Student: What surface does this minibinder cover on its target, the phosducin domain of Drosophila melanogaster Phosducin-like protein 2?

The target sequence is: QRDKKIDDMSLDELDELEDSEDEAVLEQYRQRRIAEMRATAEKARFGSVREISGQDYVNEVTKAGEGIWVVLHLYANGVPLCALIHHHMQQLAVRFPQTKFVRSVATTCIPNFPEKNLPTIFIYHEGALRKQYIGPLELRGDKLTAEELEFMLGQAGAVPT

The starting binder is: MSEEEIEKAAEETVSRNDDEMEEYGIDREKYKEKVKSAIRRGKWHEVLDIISEIEEKAERRRQ

Here is the predicted structure of the unmutated complex.
């Protein structure tokens, strides 16, 4: 088991080990795990914006894979800024095939999701939310460019800067 | 959102799984309150996580 509960071993077994050499060993293990996850992410090739629905959330988003960044766009048809965001994300998905871009009609994910919150962008890494943008004001309204979206994603970590 | 809007959204969220929750003994009111709390705090990604937890628990109990 990769996580062997090193931190749980840390709660019980590190109390028994207790010195800086044990911390150095744990740090080496952590760094090796990080390198393995980075190598796996560098092999990932997605390349497009994948349409999913709420039932796909766990498999496609929170369990997308070690080292994988996921950009989830919650949208609704007929919302112009959602169409603009999708257009930009299609370009970015080609440029950054290591990043998993997905979108879903928001109400398949969250019944009654307020239209005023659309578009919503959630950015995950290894199942953890790292950044969110909810609604047009956070996304610059109808003036958003692909370069501005790229910058925002890069600041969150989802694409290389 | 008003409390009425929050109540309505949470009710609709949990009702999607009403039959499964009833059949497998999953505490509907517990999850409804979790959804309401997430919405009040503006944590919409937590609503997604709560929905997934309900569905996973139902699947585990079906087996």
């Amino acid at each position: 088991q990769r996580d062997k509960k090193i931190d749980d071993m840390s709660l019980d077994e590190l109390d028994e080990l207790e010195d800086s050499e044990d911390e150095a060993v744990l740090e080496q293990y952590r760094q090796r795990r990080i390198a393995e996850m980075r190598a796996t992410a560098e092999k990932a090739r997605f390349g497009s914006v994948r349409e999913i629905s709420g039932q796909d959330y766990v498999n496609e988003v929170t369990k997308a894979g070690e080292g994988i960044w996921v950009v989830l766009h919650l949208y609704a048809n007929g919302v112009p800024l959602c169409a603009l965001i999708h257009h930009h994300m299609q370009q970015l998905a080609v440029r950054f095939p290591q990043t998993k871009f997905v979108r879903s009609v928001a109400t398949t994910c969250i019944p009654n999701f307020p239209e005023k919150n659309l578009p919503t962008i959630f950015i995950y890494h290894e199942g953890a939310l790292r950044k969110q943008y909810i609604g047009p004001l956070e996304l610059r309204g109808d003036k958003l460019t692909a370069e501005e979206l790229e910058f925002m994603l890069g600041q969150a970590g989802a694409v290389p800067t | 959102m008003s409390e009425e809007e929050i109540e309505k959204a949470a009710e609709e969220t949990v009702s999607r799984n009403d039959d499964e929750m009833e059949e497998y003994g999953i505490d509907r009111e517990k999850y409804k309150e979790k959804v309401k709390s997430a919405i009040r705090r503006g944590k919409w990604h937590e609503v997604l996580d709560i929905i997934s937890e309900i569905e996973e628990k139902a699947e585990r109990r079906r087996q």

Tutor: It covers the target's stretch from Thr108 to Pro114, mostly loop, and a neighbouring hydrophobic patch around Tyr57 and Phe122. Binder helix 1 lies by the loop, while helix 3 meets both loop and patch. All structures and binding outcomes here are computed, not measured.

Student: Binder Ile51, in helix 3, grazes target Cys109, Ile110 and Pro111. Could I51K give a tighter hold?

Tutor: No, the predicted hold is slightly looser. Lysine hydrogen-bonds to Cys109's backbone, but binder Leu48 loses its packing against Ile110, perhaps offsetting that. The start remains our reference, the best design so far.

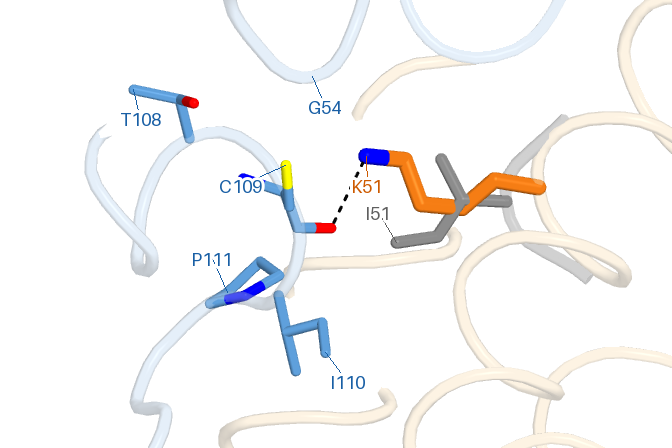
I51K, with the old side chain gray, the new one orange, and target residues including Cys109, Ile110 and Pro111 blue. In every panel, a dashed line is a polar contact in that particular model; a bond that most other predictions lack is treated as absent in the text.

Student: In binder helix 1, Arg16 bonds to target Thr108's backbone and rests against Pro111, while Asp18 has no lasting contact. What's the outcome of R16E+D18E+I51K?

Tutor: No meaningful shift is predicted, so the reference stays. Lys51 bonds to the backbones of target Thr108 and Cys109, possibly compensating for the lost arginine bond.

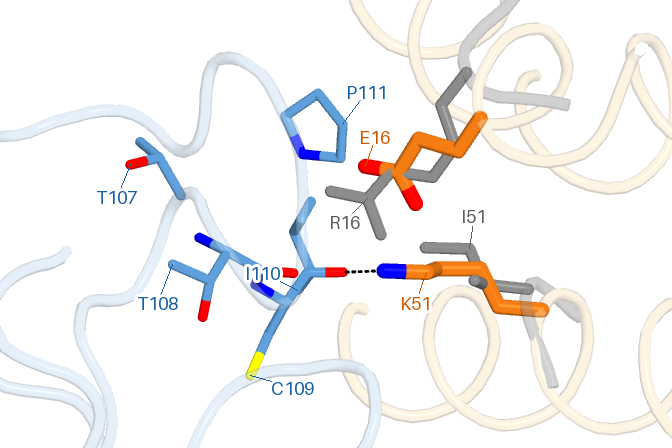
R16E and I51K beside target Thr108, Cys109 and Pro111.

Student: Binder Thr13, in helix 1, brushes target Pro111. Would T13W bind less well than the reference?

Tutor: Yes, far less well in the prediction. Tryptophan lies against Pro111, but binder Arg16 stops doing so. The bulky ring may disturb how the helix sits.

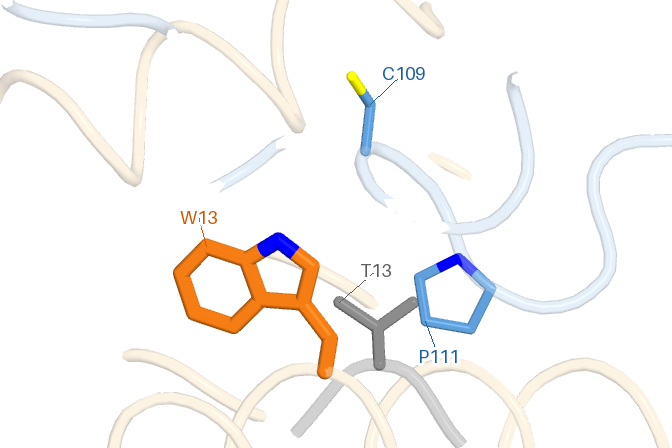
T13W beside target Cys109 and Pro111.

Student: In binder helix 3, Leu48 contacts target Tyr57, Cys109, Ile110 and Phe122, while Glu55 has no steady partner. How does L48M+I51K+E55L affect recognition?

Tutor: Predicted recognition improves, making this the reference. Met48 keeps leucine's partners and adds target Leu72, Lys51 makes both backbone bonds, and Leu55 stays clear. Methionine's reach may help, though this variant cannot apportion credit.

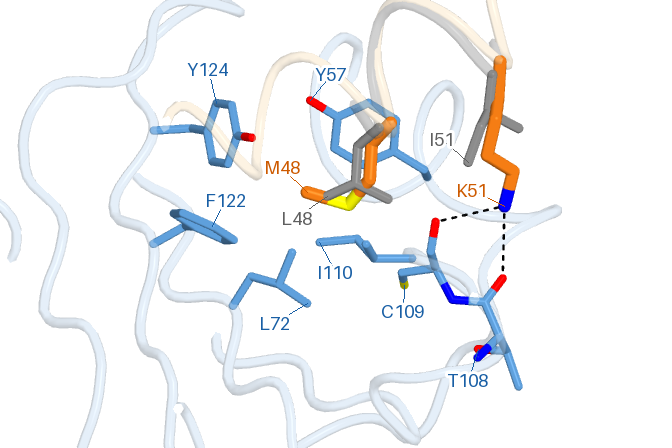
L48M and I51K among target Tyr57, Leu72, Thr108, Cys109 and Phe122.

Student: Binder Asp49, in helix 3, hydrogen-bonds to target Tyr57. Could D49V tighten the hold?

Tutor: No, the modelled hold is looser. Valine only skims Tyr57 and cannot make that bond. Binder His45 bonds there instead, but Met1 and Lys8 lose their loop contacts, so the cause is uncertain.

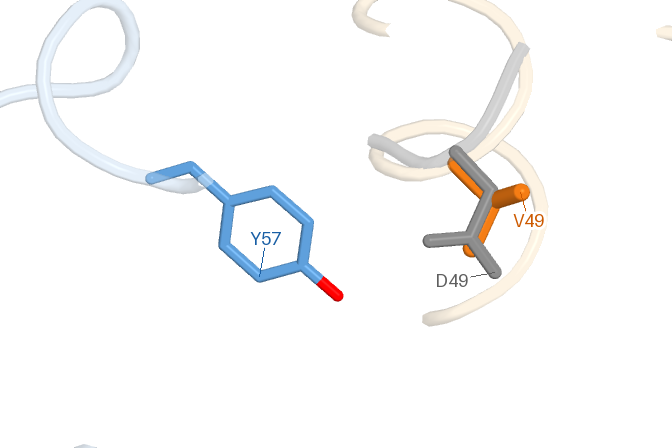
D49V beside target Tyr57.

Student: Binder Arg16 now just grazes target Thr107 and Pro111, Met48 occupies the patch, and Lys51 holds the backbone. What comes of R16V+M48L+K51R?

Tutor: A large reduction in predicted binding. Val16 has no stable contact, Arg51 keeps both bonds, and Leu48 misses target Leu72. Any of the three could contribute.

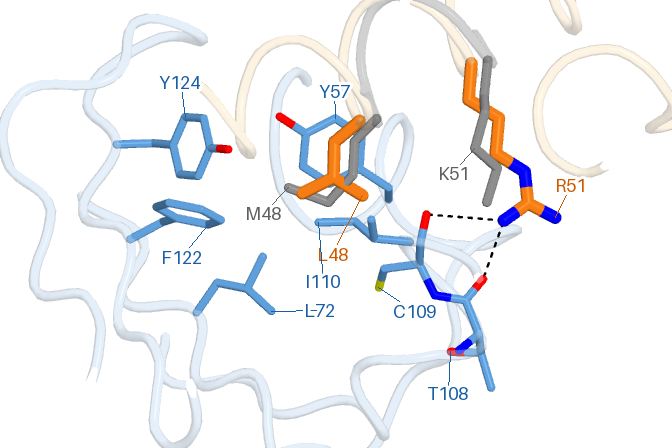
M48L and K51R among target Tyr57, Leu72, Thr108 and Cys109.

Student: Would M48L alone, replacing the methionine that reaches target Leu72, bind less well?

Tutor: Yes, it is predicted to bind far less well. Leucine keeps the other partners but loses Leu72, and helix 1's contacts shift. This isolates position 48, where a longer, unbranched chain probably fits deeper into the patch.

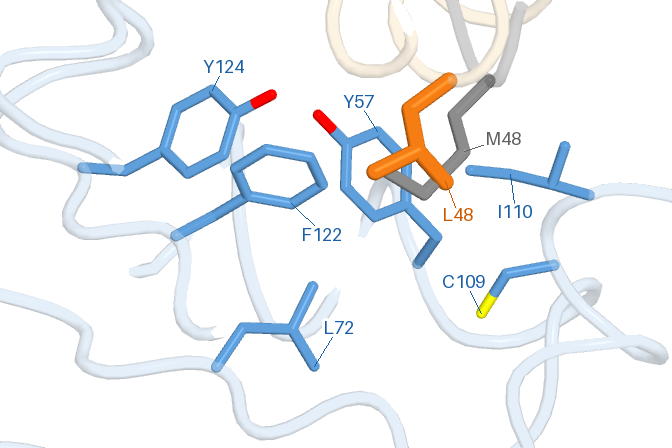
M48L among target Tyr57, Leu72 and Phe122.

Student: Can you help me understand how R16E affects recognition, given arginine's faint contact with target Thr107 and Pro111?

Tutor: Computed recognition improves slightly, and this becomes the reference. Glu16 merely brushes Pro111. The charge reversal may matter, but the contacts don't explain the gain.

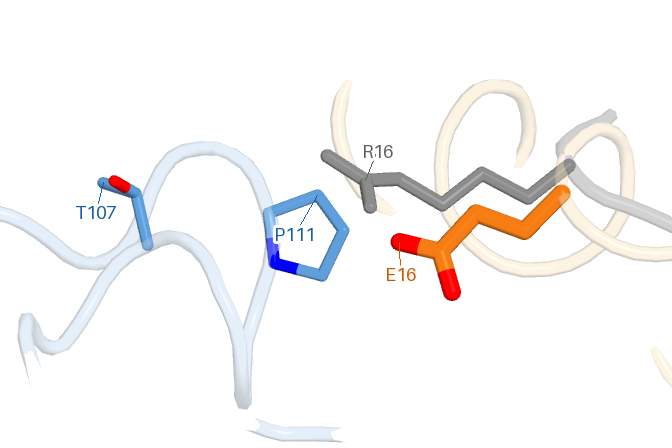
R16E near target Thr107 and Pro111.

Student: Binder Met48 touches target Tyr57, Leu72, Cys109, Ile110 and Phe122. Could M48G give a tighter hold?

Tutor: No, a far looser one is expected. Only a trace of contact with Tyr57 remains, and binder Asp49 loses its bond. Glycine probably leaves a cavity and may destabilise the helix.

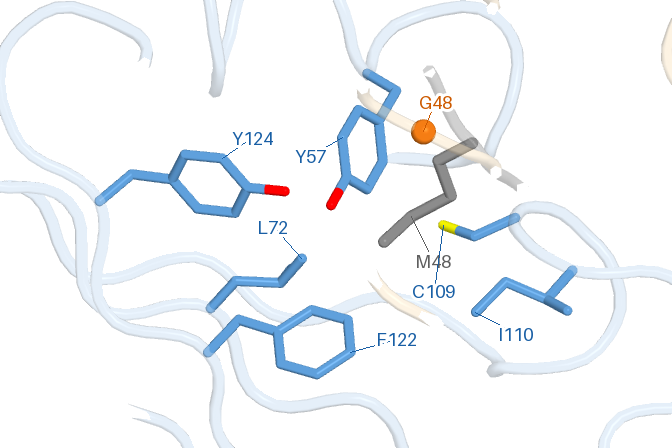
M48G among target Tyr57, Leu72, Ile110 and Phe122.

Student: Along helix 3 from Met48 and its patch, binder Trp44 contacts target Ile110, Phe113 and Pro114, and binder Val47 meets Ile110. What's the outcome of W44K+V47L+M48W?

Tutor: A large predicted reduction. The binder cannot be placed reliably, so its new contacts are unknown. Losing one aromatic ring while crowding the patch with another is a plausible cause.

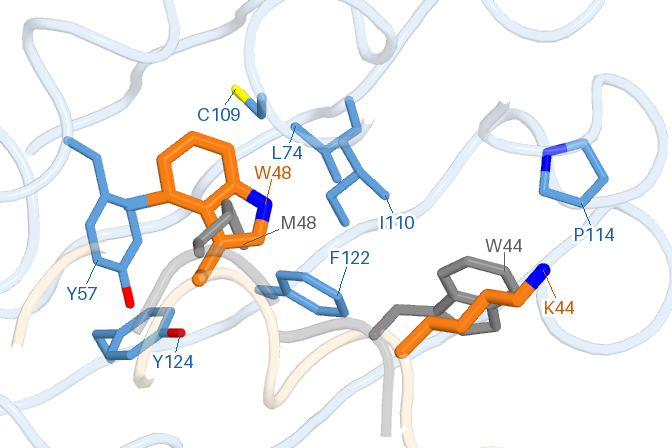
M48W and W44K with target Tyr57, Ile110, Pro114 and Phe122.

Student: With Glu16 in the reference, binder Asp49 still bonds to target Tyr57. Would D49V bind less well here?

Tutor: No, about as well by prediction, and Asp49 stays. Valine again skims Tyr57, while binder Glu5 gains a backbone bond to target Asn112. Aspartate's value seems to depend on context.

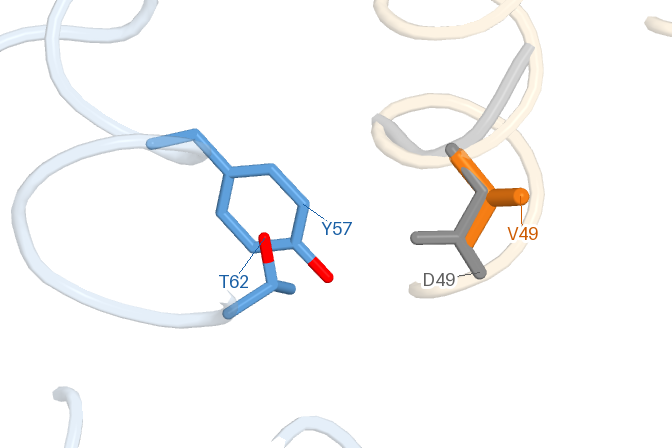
D49V near target Tyr57 and Thr62.

Student: Binder Ser52, in helix 3, lightly touches target Tyr57 and Val58. What does S52A do to recognition?

Tutor: Modelled recognition improves slightly, giving a new reference. Ala52 only grazes Val58, so the benefit may come from alanine's helix preference, or from removing a hydroxyl beside a nonpolar surface.

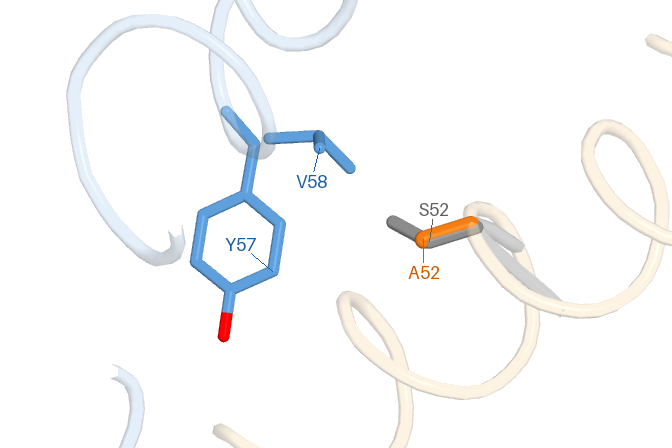
S52A beside target Tyr57 and Val58.

Student: Binder Ala9, in helix 1, brushes target Pro111 and Asn112. Could A9S+M48L+K51T, which also changes the patch and backbone contacts' side chains, tighten the hold?

Tutor: No, the predicted hold loosens. Ser9 bonds to Pro111's backbone, but Leu48 misses target Leu72 and Thr51 loses both backbone bonds. Those losses probably outweigh the addition.

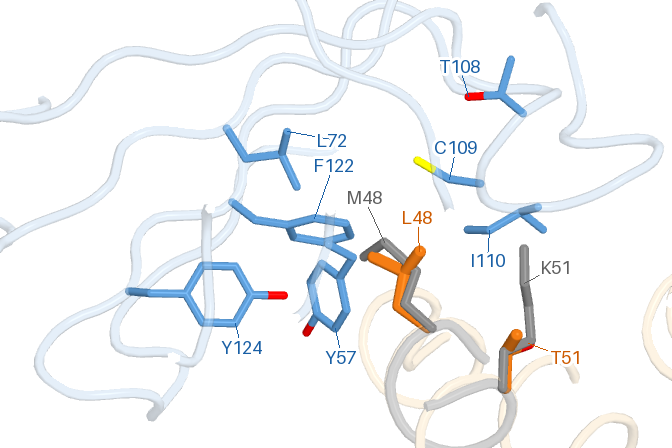
M48L and K51T among target Leu72, Thr108, Cys109 and Phe122.

Student: Binder Lys51 bonds to the backbones of target Thr108 and Cys109. What's the outcome of K51R alone?

Tutor: A reduction in computed binding. Arginine keeps both bonds and adds packing against target Pro111, so the contacts don't explain it. Its broader tip may fit less comfortably.

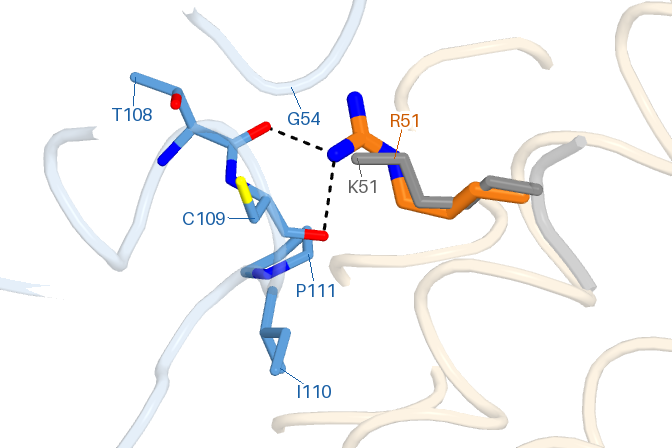
K51R beside target Thr108, Cys109 and Pro111.

Student: Binder Glu16 hardly reaches target Pro111. Would E16L bind less well than the reference?

Tutor: Yes, weaker binding is predicted. Leu16 finds no steady partner, and binder Lys51 loses its bond to target Cys109. Glutamate might help position that lysine.

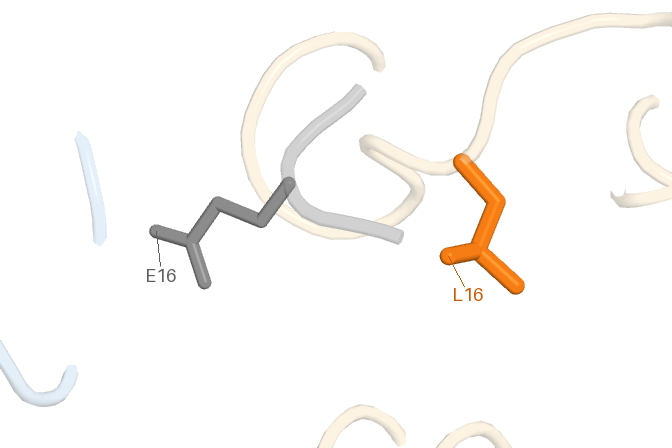
E16L, with the old binder laid onto the new pose and no target residue close enough to draw.

Student: Binder Thr13 now rests against target Pro111. How does T13L affect recognition?

Tutor: Predicted recognition suffers. Leucine still meets Pro111, but helix 1's contacts shift and binder Lys51 loses its bond to target Cys109. As with tryptophan, extra bulk may be the problem.

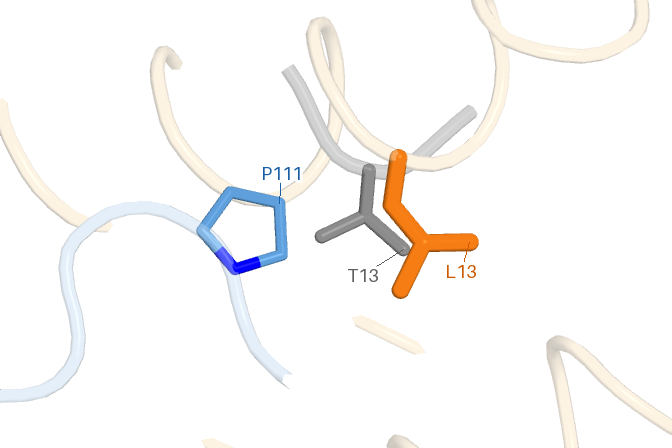
T13L beside target Pro111.

Student: Binder Ala9 only skims target Pro111 and Asn112. Could A9H give a tighter hold?

Tutor: No, the modelled hold stays similar, so Ala9 remains. Histidine bonds to both residues' backbones and lies against target Asn112 and Pro114. The cost of shedding water may cancel those gains.

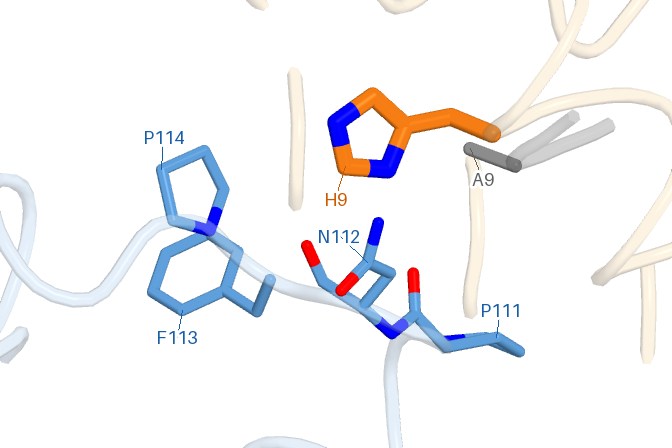
A9H beside target Pro111, Asn112, Phe113 and Pro114.

Student: In binder helix 1, Lys8 grazes target Asn112, and Glu12 grazes that residue and Pro111. Binder Ala52 brushes target Val58. What comes of K8R+E12D+A52P?

Tutor: A reduction in predicted binding. Arg8 settles against Asn112 and Pro52 against Val58, while Asp12 stays marginal, but binder Lys51 loses both bonds. Proline may distort helix 3, though its effect isn't isolated.

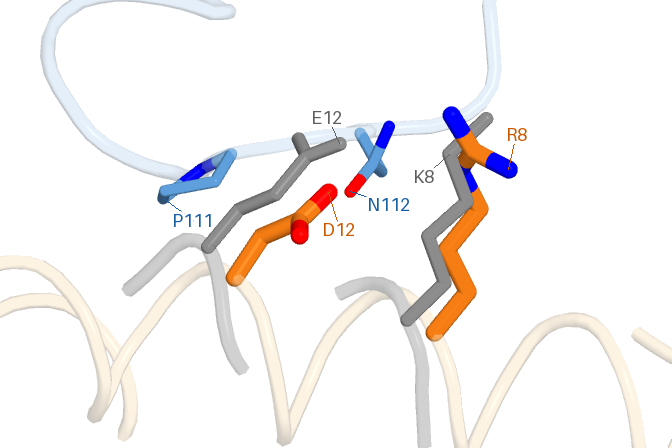
E12D and K8R near target Pro111 and Asn112.

Student: Which design comes out best overall?

Tutor: The one carrying R16E+L48M+I51K+S52A+E55L, predicted to bind far better than the start, with a confidently modelled interface.

Its sequence is: MSEEEIEKAAEETVSENDDEMEEYGIDREKYKEKVKSAIRRGKWHEVMDIKAEILEKAERRRQ

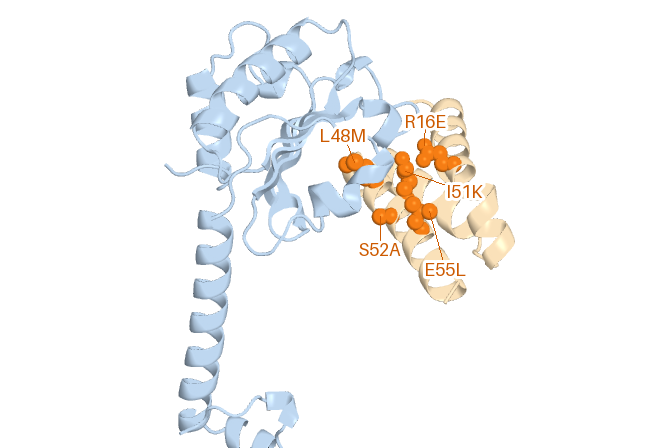
The final complex, with the target pale blue, the binder pale orange and side chains that differ from the start as orange spheres.

Student: So what does this target want from a binder?

Tutor: The predictions favor an interface carried by helix 3. Position 48 wants methionine, flexible and hydrophobic, reaching target Leu72 beside Tyr57 and Phe122. With that in place, lysine is preferred to arginine at 51, bonding to the target backbone at Thr108 and Cys109. Binder Trp44 and Val47 cover the loop and His45 meets target Phe122 and Leu129, though none is tested alone. Binder Asp49's bond appears to help only in some contexts.

At the binder's edges, the predictions favor compact threonine at 13 and, slightly, glutamate at 16 and alanine at 52. They discourage leucine or glycine at 48, bulk at 13, leucine at 16 and probably proline within helix 3. Extra loop contacts alone do not ensure better predicted binding.